Changing a minibinder against fibrillarin

The target is fibrillarin, an rRNA 2'-O-methyltransferase from a Marine Group I thaumarchaeote.

Target sequence: MKETRIFQIQIGDKEQLATKNIVEGTKTHKEKIVIVNDEEFLEWNPYKSKLAAAIRNGLQILPIIKNSKVVCINPLEESTILHISNIVGSKGSVFVIDVDKNKKSFLNKLVDTHKNIIPIYDTVDELSFSSSITGKVDALYVDIPESEQIETIVEKYGSLLKNEGFLMLVAKKDDNAIIENDIAGWMAEQRAGLNKIREITTKLKSQFEIIQEINLGLNYGMRPYHKFYAFILAQYLHKN

Starting 76-residue binder: MPVRIIRPLEGPDPDRLREVKEARRTGRHPLSDLGIPSQEHQLDLAESDPAAFRRQRRELRRRFGPDFDPFGFFDD

All structures and binding effects described here are computed predictions, not measurements.

Step 1. Does Pro30Leu/Phe68Gln make the starting design a stronger binder, a weaker one, or neither?

Result: Stronger, by prediction, and both changes carry forward. These loop positions only graze the target, before and after. The binder shifts, however, so that its Arg16 hydrogen-bonds to target Gln60, and its Ala46 and Phe53 meet target Trp186 and Ile183. The gain may come from this repositioning.

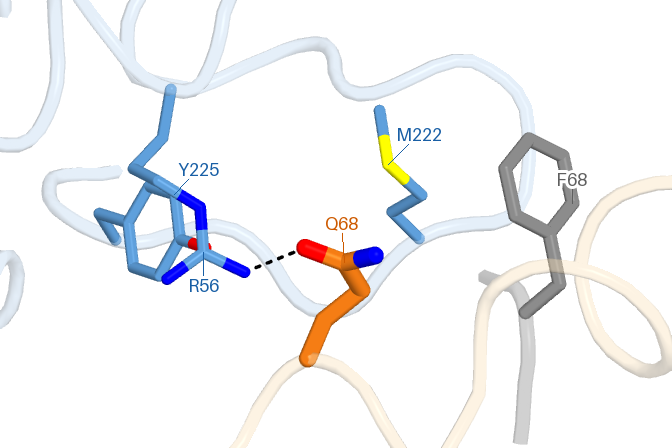
Phe68Gln near target Arg56, Met222 and Tyr225, with the old side chain gray, the new one orange and target residues blue. Only one of the repeated predictions is pictured each time, with dashes for its possible hydrogen bonds; the description keeps to bonds found in a majority of the models.

Step 2. What consequence does Ile36Val/Gln68Phe have for binding?

Result: Predicted binding weakens. Ile36 rests against target Tyr220 and Gln68 brushes target Arg56, whereas neither replacement keeps a steady contact. The binder shifts, and its second helix loses packing against target Trp186 and Met187, a plausible cause of the decline.

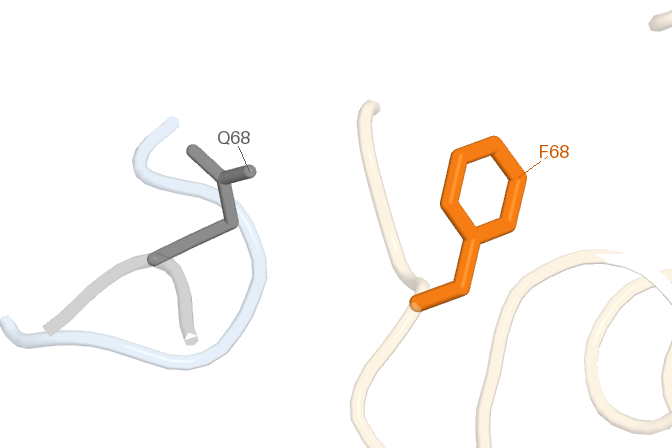
Gln68Phe, with the old binder overlaid on the new pose and no target residue near enough to draw.

Step 3. Suppose Gln39Arg/Arg61Lys/Asp69Pro were present. Would the binder be poorer?

Result: No, it is predicted to be about as good, so the changes are dropped. Arg39 keeps the hydrogen bond to target Gln190 but brings a positive charge near target Lys173. Lys61 and Pro69 add backbone hydrogen bonds to target Tyr220 and Arg56. Gains and costs may cancel.

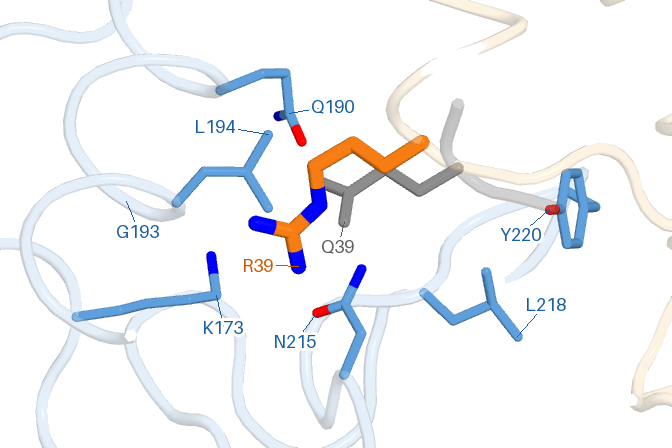
Gln39Arg among target Lys173, Gln190, Leu194 and Asn215.

Step 4. How does Arg4Glu/Phe71Asp/Phe74Asp affect the favourability of binding?

Result: Computed favourability goes down. Glu4 preserves the first strand's backbone pairing with target Gln10. In the binder's tail, Phe71 lies against target Gln16, Glu43, Trp44 and Pro46, and Phe74 against target Tyr47 and Arg223. The small, charged aspartates hold none of these contacts, which probably explains the loss.

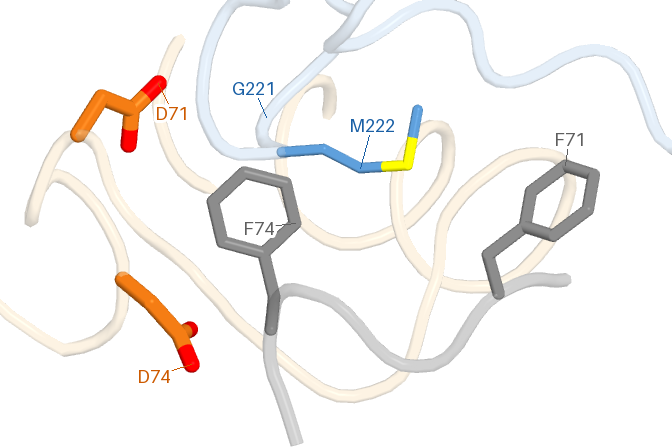
Phe71Asp/Phe74Asp with target Gly221 and Met222.

Step 5. True or false: Gln39Leu/His41Tyr would cost the binder some binding.

Result: False; it gains predicted binding and becomes the best design so far. On the second helix, Leu39 gives up a hydrogen bond to target Gln190 but adds target Trp186 to its contacts with Leu194 and Leu218, nonpolar neighbours that suit leucine. Position 41 has no steady contact either way, though an indirect contribution remains possible.

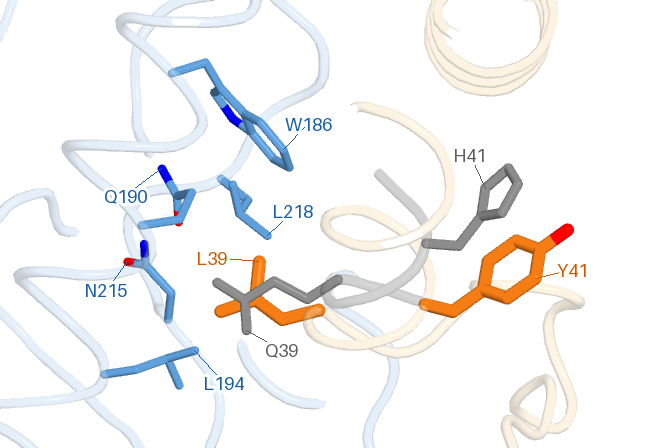
Gln39Leu/His41Tyr with target Trp186, Gln190, Leu194 and Leu218.

Step 6. If you tried Glu10Ile/Ile36Val/Leu43Ile, what would you anticipate?

Result: Essentially no predicted change, and nothing is kept. Ile43 retains leucine's contacts with target Trp186, Gln190 and Arg191, losing only Met187. Val36 still touches target Gly58, and Ile10 picks up target Met1. Similar nonpolar side chains seem to serve here, so Val36 need not have caused the decline in step 2.

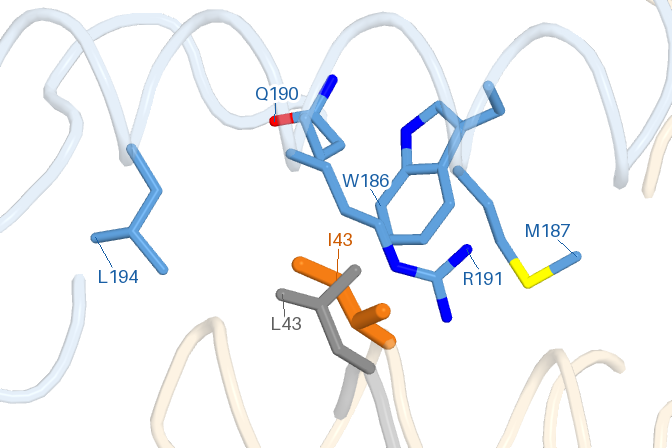
Leu43Ile beside target Trp186, Met187, Gln190 and Arg191.

Step 7. Sort Pro2Ser/Arg24His/Phe64Tyr into one of three bins: stronger, weaker or unchanged.

Result: A weaker binder in the prediction. On the first helix, Arg24 forms a salt bridge with target Glu213 and a hydrogen bond to the backbone of target Ile210. The shorter, mostly neutral histidine hydrogen-bonds to Glu213 but loses those two interactions. It is the likeliest cause, since Ser2 and Tyr64 preserve their predecessors' contacts and Tyr64 adds a bond to target Glu15.

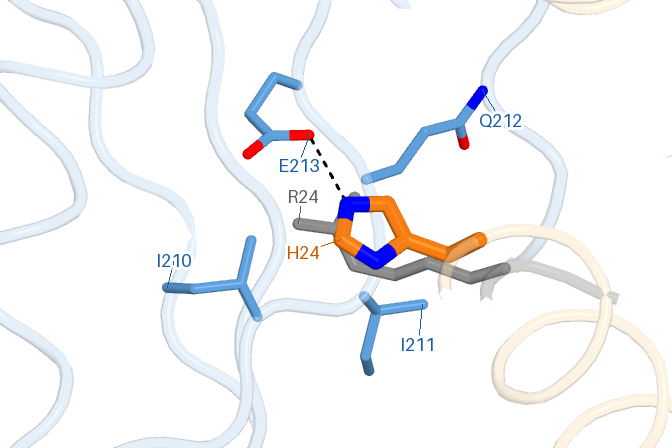
Arg24His beside target Ile210, Ile211 and Glu213.

Step 8. What does Leu43Lys/Phe74Tyr do to binding?

Result: Binding is expected to weaken. Leu43 nestles among target Trp186, Met187, Gln190 and Arg191, but Lys43 makes no steady contact, and binder Leu39 and Ala46 lose packing too. A positive charge probably fits poorly on a largely nonpolar patch beside an arginine. Tyr74 gains a hydrogen bond to the backbone of target Tyr220, apparently too little to compensate.

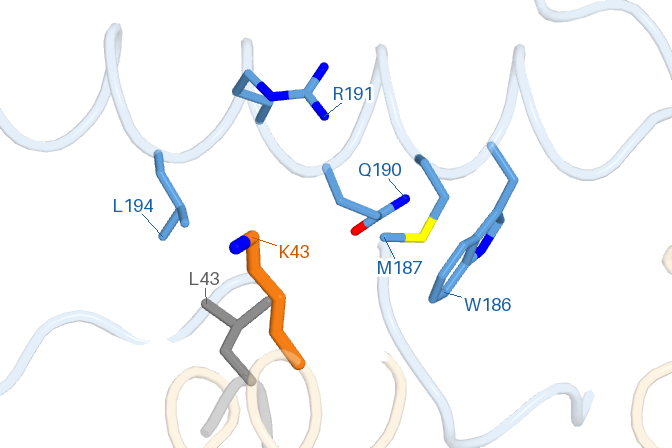
Leu43Lys with target Trp186, Met187, Arg191 and Leu194.

Step 9. Would the binder be poorer with Pro12Leu/Phe73Asp?

Result: No, the modelled binding is about the same, and neither change stays. Leu12, in the loop after the first strand, keeps proline's contacts with target Pro63 and Phe166, trading packing on Ile61 and Leu62 for Lys2, Ile65 and a backbone bond to Leu62. Phe73 has no steady contact for aspartate to lose.

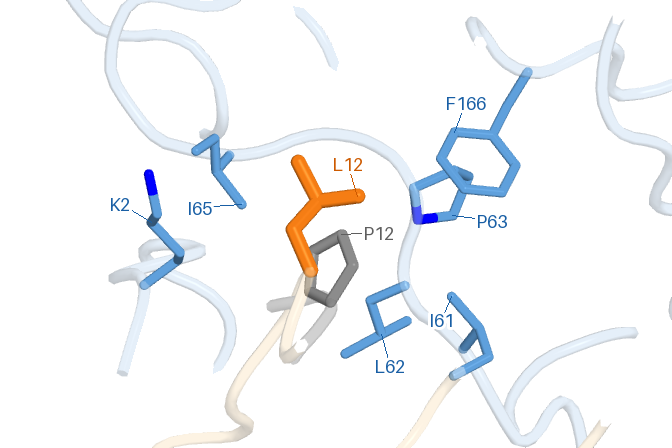
Pro12Leu among target Ile61, Leu62, Pro63, Ile65 and Phe166.

Step 10. How is the favourability of binding affected by Leu30Trp/Asp75Ile?

Result: It falls sharply in the prediction. Leu30 has a backbone hydrogen bond to target Gln60, whereas Trp30 instead presses against target Asn57, Gly58 and Ile214. The binder shifts, and its Arg7, Ser32 and Leu34 lose interactions. Ile75 only brushes target Asn181, so the bulky tryptophan is the main suspect.

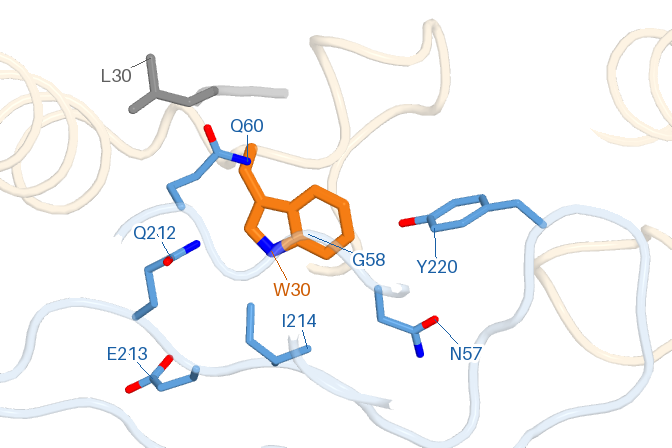
Leu30Trp near target Asn57, Gly58, Gln60 and Ile214.

Step 11. True or false: Leu39Phe/Arg62Leu would cost some binding.

Result: False; predicted binding is retained, and the best design so far stands. Phe39 keeps target Gln190, Leu194 and Leu218 as neighbours and exchanges Trp186 for Asn215, suggesting room for a ring. Position 62, on the third helix, bonds to target Lys14 through its backbone, which leucine does equally.

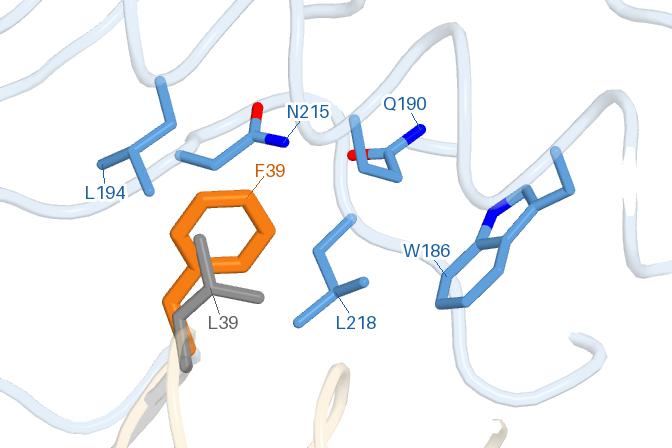
Leu39Phe among target Trp186, Gln190, Leu194, Asn215 and Leu218.

Step 12. What outcome would you anticipate from Ser38Thr/Leu39Gln/Glu40Arg?

Result: A predicted improvement, and all three carry forward. Thr38 touches target Gln60, where serine has no steady contact, and the binder's backbone at Ser32 and Ile36 now bonds to Gln60 in place of Leu30. Gln39 leaves target Trp186 and Leu194 to hydrogen-bond with Asn57 and the backbone of Asn215. Position 40 loses only a faint contact. Because step 5 improves while removing Gln39, its value probably depends on its surroundings.

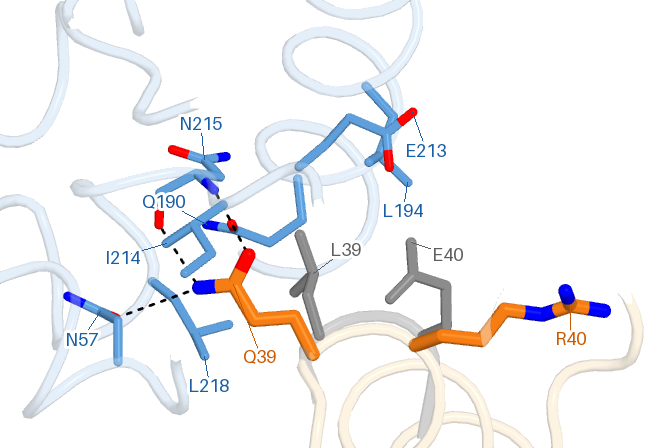
Leu39Gln/Glu40Arg with target Asn57, Ile214, Asn215 and Leu218.

Step 13. Which bin fits Asp67Pro/Asp76Tyr: stronger, weaker or unchanged?

Result: Unchanged, by prediction, so both are set aside. Position 67 has no steady contact either way. The terminal Asp76 grazes target Lys48, while Tyr76 settles against target Asn181, Asp182 and Ile183. Extra contact at a presumably mobile chain end seems to add little.

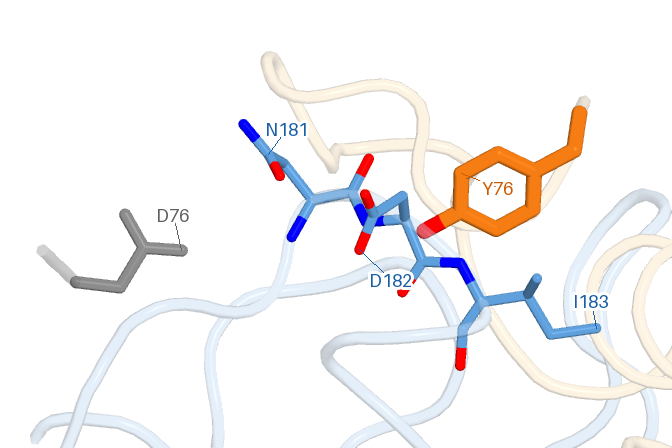
Asp76Tyr beside target Asn181, Asp182 and Ile183.

Step 14. What consequence does Leu9Tyr/Arg62Glu have for binding?

Result: Computed binding becomes weaker. Tyr9 keeps leucine's packing on target Ile6 and Leu62 and adds a hydrogen bond to the backbone of target Leu59, while Glu62 keeps the bond to target Lys14. These contacts do not explain the decline, although binder Arg4 and Pro12 lose packing on target Gln10 and Phe166.

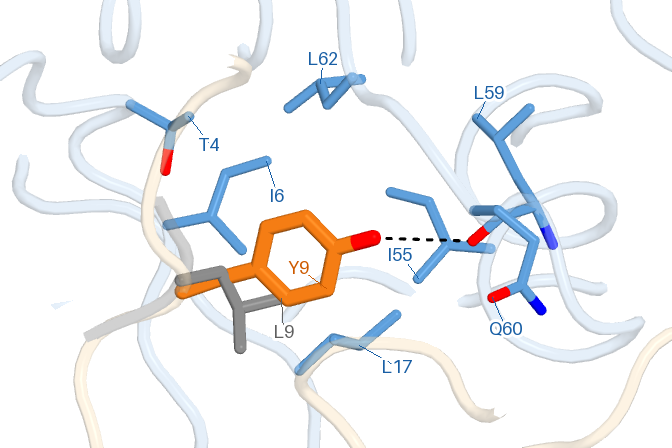
Leu9Tyr among target Thr4, Ile6, Leu59 and Leu62.

Step 15. Suppose Leu43Phe/Phe73Ala were present. Would the binder be poorer?

Result: No, it is expected to bind about as well, and the changes are not kept. Like leucine, Phe43 covers target Trp186 and Gln190, while exchanging Leu194 for Met187 and Arg191. Ala73 gives up contact with target Tyr47, and binder Glu47 loses its salt bridge to target Arg191. The patch appears to accept a larger nonpolar group.

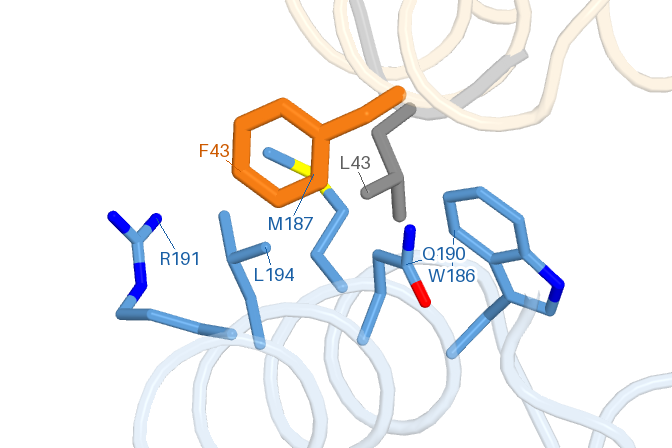
Leu43Phe with target Trp186, Met187, Gln190, Arg191 and Leu194.

The best design overall comes from step 12 and is predicted to bind far better than the start. It carries Pro30Leu/Ser38Thr/Glu40Arg/His41Tyr/Phe68Gln, with position 39 back at glutamine.

Final sequence: MPVRIIRPLEGPDPDRLREVKEARRTGRHLLSDLGIPTQRYQLDLAESDPAAFRRQRRELRRRFGPDQDPFGFFDD

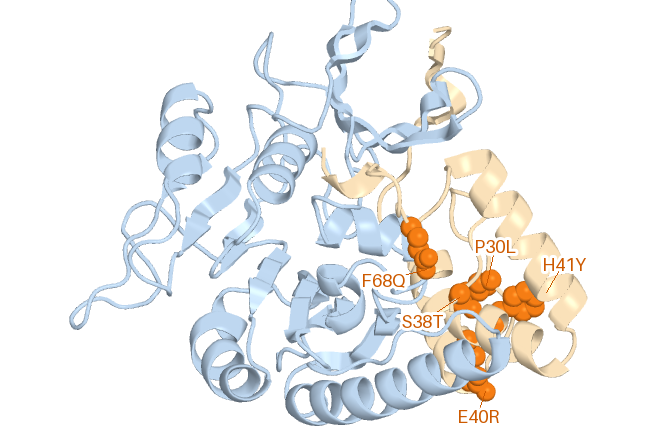
The final complex, with the target pale blue, the binder pale orange and side chains that differ from the start as orange spheres.

The predictions favor a binder whose first strand pairs with the target's backbone at Ile6, Gln8 and Gln10, followed by nonpolar residues at binder positions 9, 12, 17 and 20 against target Ile6, Ile61, Leu62, Phe166 and Ile211. Positive side chains at binder positions 21 and 24 complement target Glu209 and Glu213, and binder Glu47 pairs with target Arg191. Binder position 43 needs a nonpolar group against target Trp186, with leucine, isoleucine and phenylalanine all tolerated. Position 39 accepts either nonpolar packing or glutamine's hydrogen bonds, and the loop before it does well bonding to target Gln60.

The predictions argue against lysine at binder position 43, histidine at 24, replacing tail aromatics that touch the target with aspartate, Leu9Tyr together with Arg62Glu, and especially tryptophan at 30. Each was tried alongside other changes, so the blame on any single residue is an inference.